The target is a polymerase beta nucleotidyltransferase domain-containing protein from an unclassified Nitrospirota bacterium, or possibly one domain of it.

Target sequence: MKEKIQKIFSAELVHKKLTEAFHVKFVVLFGSMASGAIKQDSDVDLGIFFEKKLAKKQEKEFVKYLKNLLQVDRLDAVCLNDASCSLRYELTQNGILLYEHHEDDYLSFCIRTFKQFEEMNFLNRHYYEMKIQELKEVG

Starting binder sequence: SLNMHANEKVKYIVKMMEEIVKLLEKKVSEEDLKKMKSLIKEFKELMKKENSEETQEQMYEVFKKLVDLLEKYLEKKKQ

Co-folded model of the target and the binder:
């Protein structure tokens, strides 16, 4: 199934449709299908980053296009443009890049996610240091 | 517990470093790739040590070195 999906997304006509009709910068397969924990009724989980977010009507058209293209009923398509740090980080851990419009579109996303995680990790460390100091002063 | 959360975040950092390096394998020089892999190995070795302020500072410095290399790659590409 994973190899079939990768082959479908290698088609030039698919690339043109994704870019020209839906403004897609990249598509990543994630979740159980990407990790290899495939089960009979596993969803196809796709993370999509857009040049700009789609209008709600376009989103419905896009999901319908993807379901028809992949010949699946169970599709979870997630917009990555405003995805949580947790989702972005989880996706980049095991994701399989299916398509990117320009070289390094996905790599740039990964590096931004990596940097953002460091900033959150540094802030959390500073917060705990301040919290420990506050407890000492109260006690 | 605080140690449980910090340990999980560190494991995610290592996995992310490894995935980024995979994306770069054919895009950077063998010398730069070896340097990146060496930094990841150093980070992993520090993870095995006792959790101290000194070890955390060393891990942060290794992390920064890798980020600096990645940013230089992206900057060269935008010129």
């Amino acid at each position: 199934m994973k190899e079939k999906i990768q082959k479908i997304f290698s088609a030039e006509l698919v690339h043109k449709k994704l870019t020209e009709a839906f403004h897609v910068k990249f598509v990543v397969l994630f979740g159980s299908m990407a990790s290899g924990a495939i089960k009979q009724d596993s969803d196809v989980d796709l993370g999509i980053f857009f040049e700009k977010k789609l209008a709600k009507k376009q989103e419905k058209e896009f999901v319908k296009y993807l379901k028809n293209l992949l010949q699946v009923d169970r599709l979870d398509a997630v917009c990555l443009n405003d995805a949580s740090c947790s989702l972005r980080y989880e996706l980049t851990q095991n994701g399989i890049l299916l398509y990117e419009h320009h070289e390094d579109d996905y790599l740039s996303f990964c590096i931004r996610t990596f940097k953002q995680f460091e900033e959150m990790n540094f802030l959390n460390r500073h917060y705990y240091e301040m919290k420990i100091q506050e407890l000492k002063e109260v006690g | 517990s605080l140690n449980m959360h910090a340990n999980e975040k560190v494991k995610y950092i290592v996995k992310m470093m490894e995935e980024i390096v995979k994306l770069l394998e054919k895009k950077v020089s063998e010398e730069d790739l070896k340097k990146m892999k060496s930094l990841i190995k150093e980070f992993k070795e520090l993870m095995k040590k006792e959790n101290s302020e000194e070890t955390q500072e060393q891990m942060y410095e290794v992390f920064k070195k890798l980020v600096d290399l990645l940013e230089k790659y992206l900057e060269k590409k935008k010129q």

Nothing here was measured in an experiment: all structures and effects on binding are computational predictions.

## Variant 1: Val67

Changing the binder's Val67 to Trp made it far less likely to bind, by the model. From helix 3, the valine had rested against the target's Phe114 and Lys115. The variant could not be placed reliably on the target, perhaps because tryptophan's double ring was too bulky for that space. The starting design remained the running best.

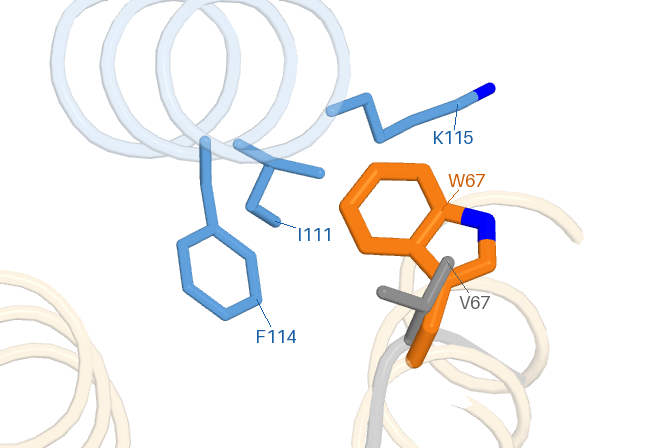
Val67 to Trp, laid onto the earlier design's pose near target Ile111, Phe114 and Lys115, with the old side chain gray, the new one orange and target residues blue. Each close-up shows one of several predicted models, with close polar atoms joined by dashes; a bond that most other predictions lack is treated as absent in the text.

## Variant 2: Glu57, Lys64 and Leu74

Glu57 to Lys, Lys64 to Arg and Leu74 to Glu, all in helix 3, together made predicted binding more likely. Position 57 had no lasting target contact in either form. Arg64 gained a salt bridge to the target's Glu118, while Glu74 kept leucine's contact with target Ile111 and paired with target Lys115.

These new charge pairs may have outweighed the loss of the bridge between binder Lys77 and target Glu103, though no substitution was tested alone. All three were carried forward in the new running best.

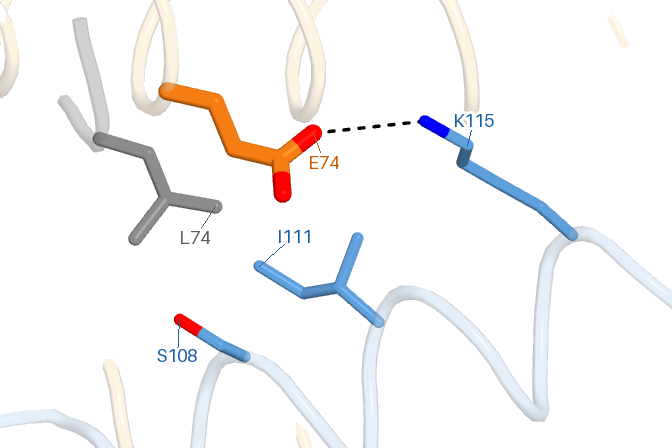
Leu74 to Glu, with target Ser108, Ile111 and Lys115.

## Variant 3: Lys15, Leu24 and Glu71

With Lys15 to Leu, Leu24 to Asn and Glu71 to Asn, the model judged binding much less likely. Lys15 had touched the target's Gln93, Leu24 had met its Leu107, and Glu71 had formed a salt bridge with its Lys115. No dependable complex emerged. Losing a hydrophobic contact and a charge pair could both have hurt, but their shares are unknown.

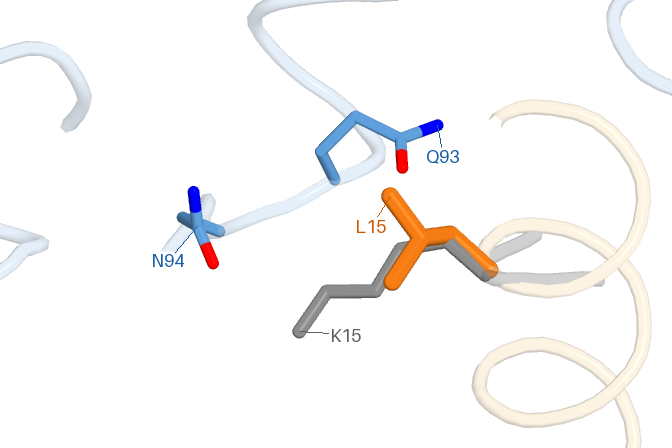
Lys15 to Leu, laid onto the earlier design's pose, with target Gln93 and Asn94.

## Variant 4: Lys27 and Phe63

Lys27 to His and Phe63 to Tyr left the predicted chance of binding about the same. In the binder's loop, His27 traded a salt bridge with target Asp104 for hydrogen bonds to target Glu103 and Asp104.

Phe63 had lain against the target's Phe114, Phe117, Glu118 and Leu123. Tyr63 kept Phe114, reached Met120 and hydrogen-bonded to the target backbone at Phe114 and Lys115. Gains and losses may have balanced, and neither substitution was kept.

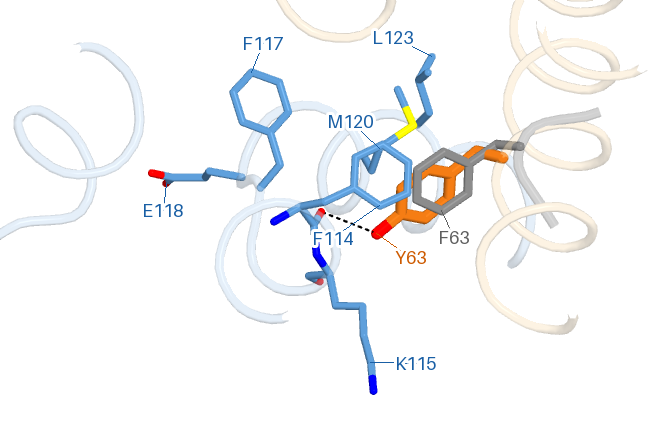
Phe63 to Tyr, with target Phe114, Lys115, Phe117, Glu118, Met120 and Leu123.

## Variant 5: Lys27

On its own, Lys27 to Tyr lowered the modelled likelihood of binding. The tyrosine hydrogen-bonded to the target's Glu103 and touched its Leu107, but the salt bridge and contact with target Asp104 disappeared. This acidic loop seems better served by a residue that engages Asp104, as both lysine and histidine had.

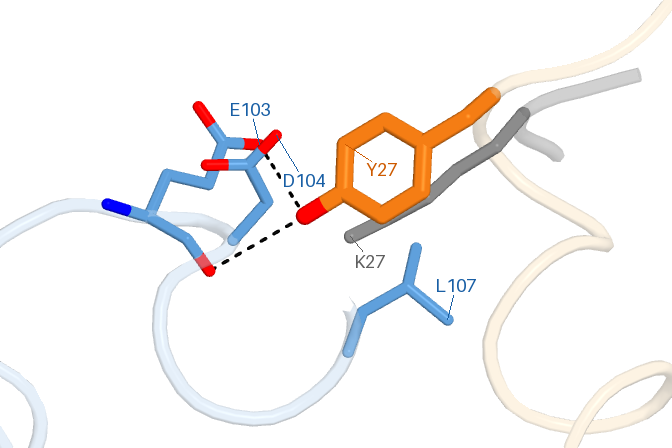
Lys27 to Tyr, with target Glu103, Asp104 and Leu107.

## Variant 6: Leu2

The binder was about as likely to bind after Leu2 to Val, according to the model. At the start of helix 1, neither side chain held a lasting contact with the target, so there was probably little to gain or lose. Leu2 stayed.

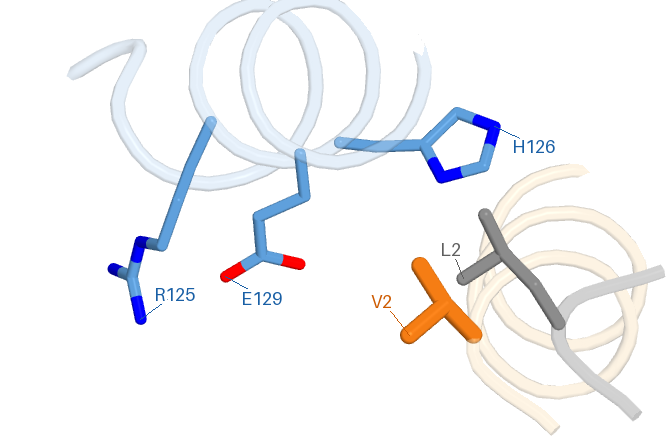
Leu2 to Val, with target Arg125, His126 and Glu129.

## Variant 7: Ile20, Leu24 and Lys77

Combining Ile20 to Arg, Leu24 to Val and Lys77 to Glu made binding far less likely in the prediction. Ile20 had nestled among the target's Cys110, Ile111 and Phe114, Leu24 had touched its Leu107, and Lys77 had paired with its Asp104.

The model found no convincing arrangement for this variant. A charge in a hydrophobic patch, a shortened side chain and an acid facing another acid are all plausible causes.

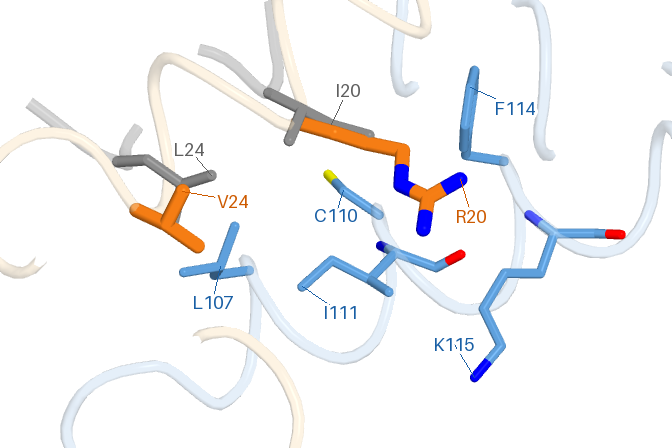
Ile20 to Arg and Leu24 to Val, laid onto the earlier design's pose, with target Leu107, Cys110, Ile111, Phe114 and Lys115.

## Variant 8: Arg64 and Val67

Arg64 to Pro with Val67 to Ala sharply reduced the computed likelihood of binding. The substitutions removed the arginine that paired with target Glu118 and trimmed the valine beside target Phe114 and Lys115. Proline also lacks the backbone NH that a helix needs for hydrogen bonding, so helix 3 itself may have suffered. How the variant would sit on the target was left uncertain.

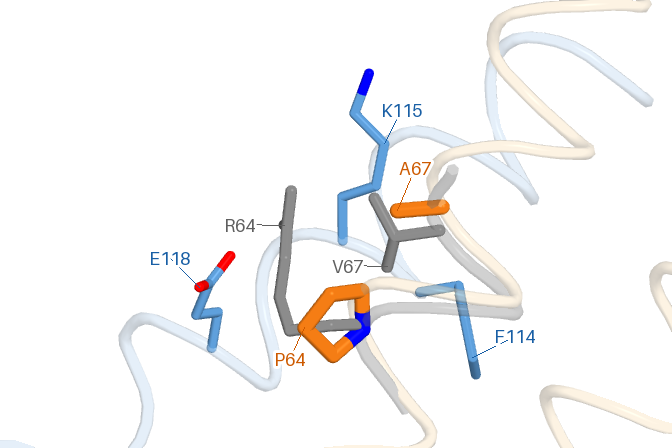
Val67 to Ala and Arg64 to Pro, laid onto the earlier design's pose, with target Phe114, Lys115 and Glu118.

## Variant 9: Ile20, Leu24 and Phe63

A variant carrying Ile20 to Gly, Leu24 to Val and Phe63 to Val was much less likely to bind, by the model. The original residues had covered a largely hydrophobic stretch of the target, including Leu107, Ile111, Phe114 and Phe117. Shrinking all three probably left too little side chain to fill the interface, and no trustworthy complex was predicted.

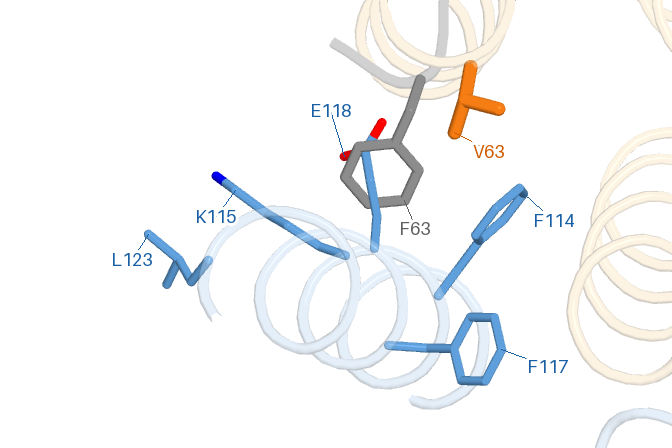
Phe63 to Val, with target Phe114, Lys115, Phe117, Glu118 and Leu123.

## Variant 10: Ala6

Ala6 to Phe made no real difference to how likely the model considered binding. The alanine, early in helix 1, had only grazed the target's Phe122, and the larger ring found no regular partner. Binder Lys77 gained a hydrogen bond to the backbone of target Glu103, but the running best stood.

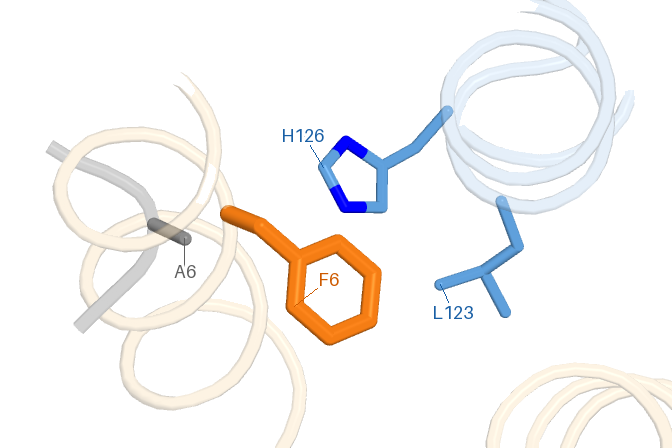
Ala6 to Phe, with target Leu123 and His126.

## Variant 11: Tyr12

After Tyr12 to Met, the model rated the binder more likely to bind. In the running best, this helix 1 tyrosine had touched the target's Gln93 and Phe117. Methionine kept both and also reached target Tyr89. Its flexible, nonpolar chain may fit between those aromatic rings more easily than a rigid tyrosine. Met12 joined the running best.

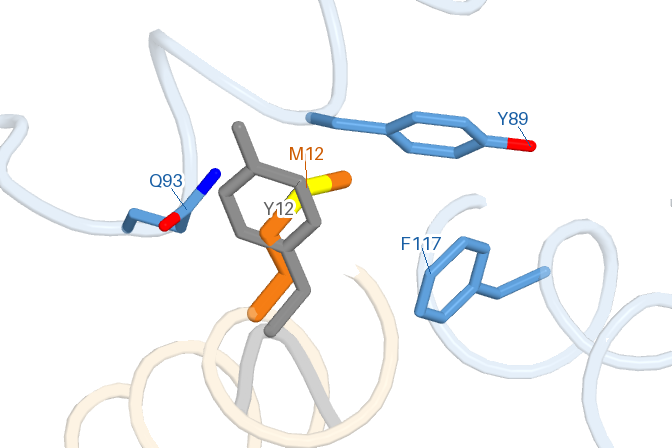
Tyr12 to Met, with target Tyr89, Gln93 and Phe117.

## Variant 12: Met12, Leu23 and Glu53

Predicted binding became far less likely with Met12 to Glu, Leu23 to Phe and Glu53 to Lys. Met12 had occupied the site by target Tyr89 and Phe117, Leu23 had leaned on target Tyr106 and Leu107, and Glu53 had touched target His126. The variant had no well-defined placement. A charge in methionine's aromatic surroundings is one suspect, but the other substitutions could also have contributed.

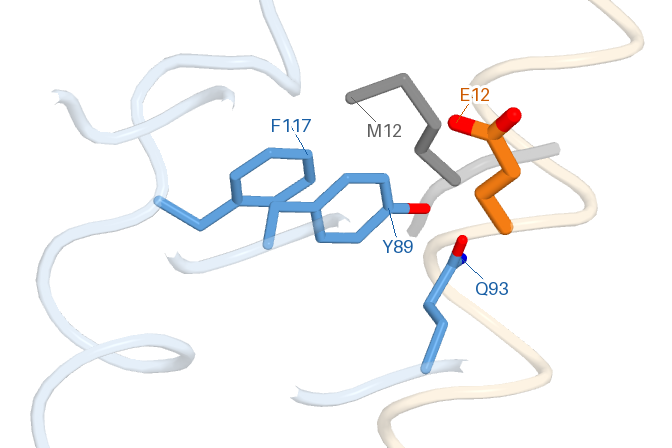
Met12 to Glu, with target Tyr89, Gln93 and Phe117.

## Variant 13: Leu23 and Tyr73

Pairing Leu23 to Arg with Tyr73 to Phe left the binder less likely to bind in the model. Arg23 still touched the target's Tyr106 and Leu107, but brought a charge to that hydrophobic spot. Phe73, lacking a hydroxyl, lost the hydrogen bond to target Asp104, while keeping target Leu107 and adding Ile111. Binder Glu19 also lost touch with target Gln93. This variant alone could not separate the two substitutions' effects.

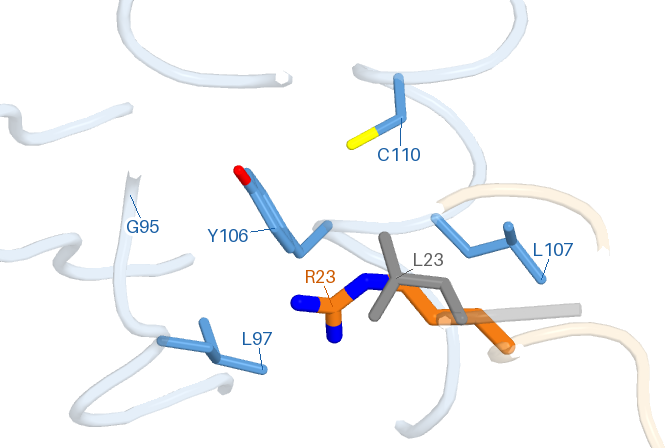
Leu23 to Arg, with target Gly95, Leu97, Tyr106, Leu107 and Cys110.

## Variant 14: Ile20, Leu23 and Glu74

Under Ile20 to Met, Leu23 to Lys and Glu74 to Ala, the modelled chance of binding fell steeply. These substitutions reshaped the side chain against target Cys110, Ile111 and Phe114, put a charge by target Tyr106 and Leu107, and removed a salt bridge partner for target Lys115. With no credible complex to inspect, the cause could not be narrowed down.

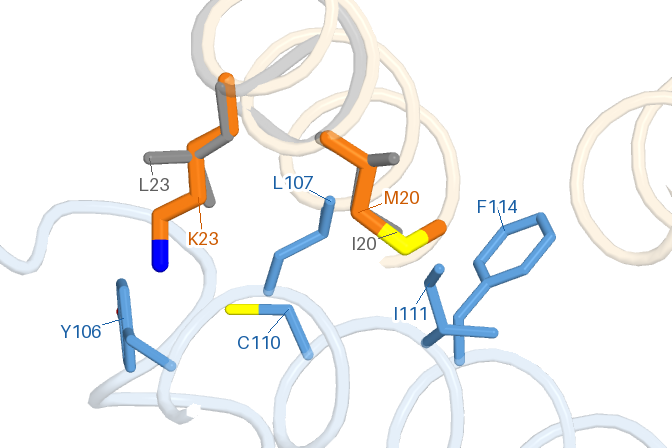
Ile20 to Met and Leu23 to Lys, laid onto the earlier design's pose, with target Tyr106, Leu107, Cys110, Ile111 and Phe114.

## Variant 15: Leu23

Leu23 to Arg, this time alone, made the binder less likely to bind, by the model. Arginine again retained the target's Tyr106 and Leu107 as neighbours. Elsewhere, binder Tyr73 gained contact with target Ile111, and binder Lys9 lost contact with target Phe117. The site appears to prefer compact, nonpolar leucine, and this substitution could account for the decline in variant 13.

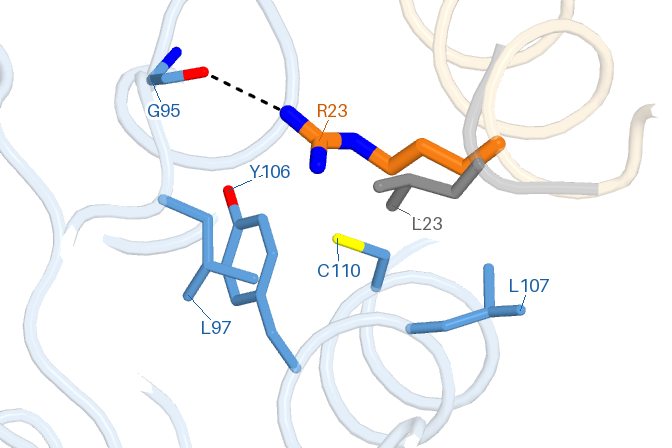
Leu23 to Arg, with target Gly95, Leu97, Tyr106, Leu107 and Cys110.

## Variant 16: Leu66 and Leu70

Together, Leu66 to Met and Leu70 to Phe raised the predicted likelihood of binding. In the running best, Leu66 had made no consistent target contact, whereas Met66 reached the target's Phe114. Phe70 presented a broader, aromatic surface to target Ile111 and Phe114, the residues leucine had touched.

Binder Met16 and Ile20 also gained contact with target Thr92, although binder Glu74 lost its salt bridge to target Lys115. Fuller hydrophobic packing probably explains the gain, but neither substitution can be credited alone. Both entered the running best.

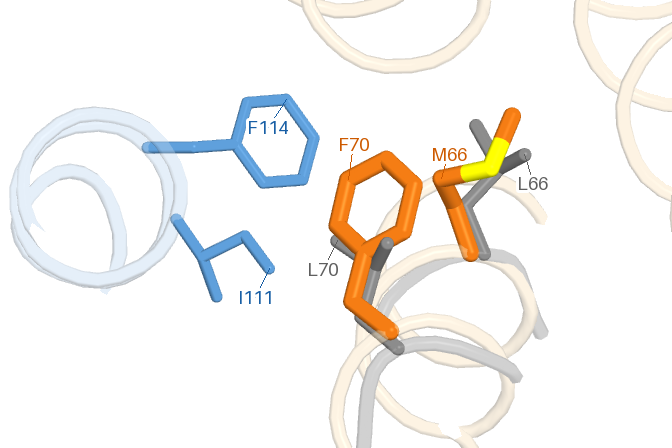
Leu70 to Phe and Leu66 to Met, with target Ile111 and Phe114.

## Variant 17: Tyr73

By itself, Tyr73 to Phe left the model's view of binding essentially unchanged. The ring gave up its hydrogen bond and contact with target Asp104, stayed against target Leu107 and picked up Ile111. Among other shifts, binder Gln56 gained a hydrogen bond to target His126. The hydroxyl therefore seemed dispensable in this design, though Tyr73 was retained.

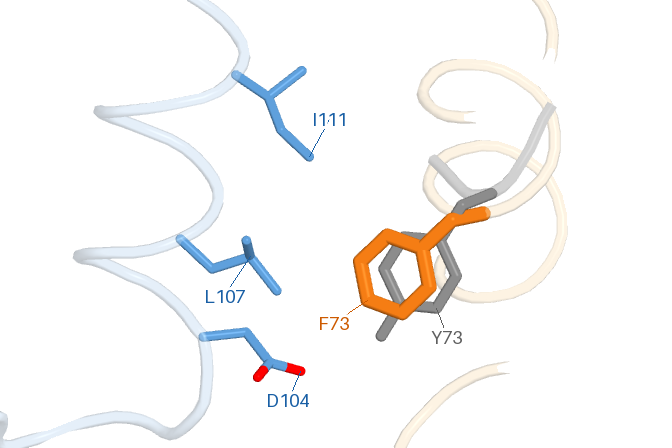
Tyr73 to Phe, with target Asp104, Leu107 and Ile111.

## Variant 18: Val14

Binding was predicted to be about equally likely with Val14 to Leu. Neither residue at this helix 1 position engaged the target consistently. Binder Met12 lost its contact with target Tyr89 at no evident cost, which suggests that this contact may not fully explain methionine's earlier benefit. The substitution was not carried forward.

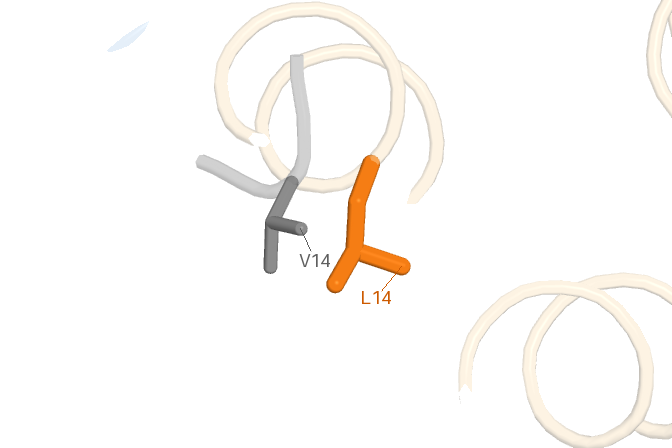
Val14 to Leu, with no target residue close enough to be drawn.

## Variant 19: Lys15, Glu53 and Tyr73

Lys15 to Gly, Glu53 to Pro and Tyr73 to Phe gave a binder that the model found less likely to bind. Gly15 only brushed target Gln93, Pro53 touched target Lys131 in place of His126, and Phe73 lost the hydrogen bond to target Asp104. Binder Ile20 left target Thr92, while binder Glu74 regained its bridge to target Lys115.

Since Tyr73 to Phe alone had been neutral, suspicion falls on the glycine and proline, both of which can destabilize helices.

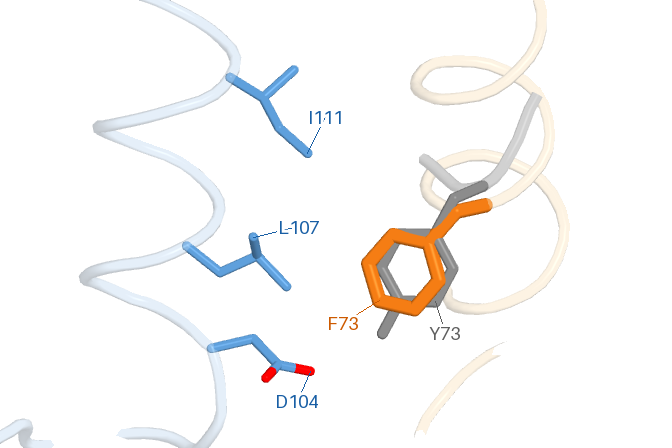
Tyr73 to Phe, with target Asp104, Leu107 and Ile111.

## What this target wants from a binder

The best design overall was variant 16, which the model placed confidently and judged far more likely to bind than the start. It carried Tyr12 to Met, Glu57 to Lys, Lys64 to Arg, Leu66 to Met, Leu70 to Phe and Leu74 to Glu.

Final binder sequence: SLNMHANEKVKMIVKMMEEIVKLLEKKVSEEDLKKMKSLIKEFKELMKKENSEETQKQMYEVFRKMVDLFEKYEEKKKQ

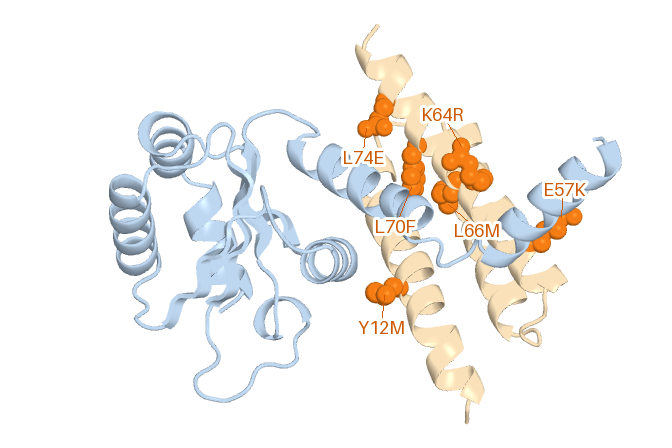
The whole final complex, with the target pale blue, the binder pale orange and side chains that differ from the start as orange spheres.

The predictions favor a well-filled hydrophobic face around the target's Phe114. Binder Met16, Met17 and Ile20 supplied it from helix 1, and Phe63, Met66, Val67 and Phe70 from helix 3. On either side, they favor flexible Met12 near target Tyr89 and Phe117, and leucines at binder positions 23 and 24 against target Leu107, though position 24 was only ever changed in combination.

Around that face, the predictions favor complementary charges: binder Lys27 and Lys77 by the target's acidic Glu103 and Asp104 loop, Arg64 by target Glu118, and Glu71 by target Lys115. Binder Tyr60 also hydrogen-bonded to target Glu118, and either tyrosine or phenylalanine served at position 73.

The clearest substitutions to avoid, each predicted to hurt on its own, are tryptophan at binder position 67, arginine at 23 and tyrosine at 27. Variants with several substitutions also argue, less directly, against charging or shrinking the hydrophobic face and against putting proline or glycine in the helices. Changes at binder positions 2, 6 and 14, which had little or no target contact, brought no predicted benefit.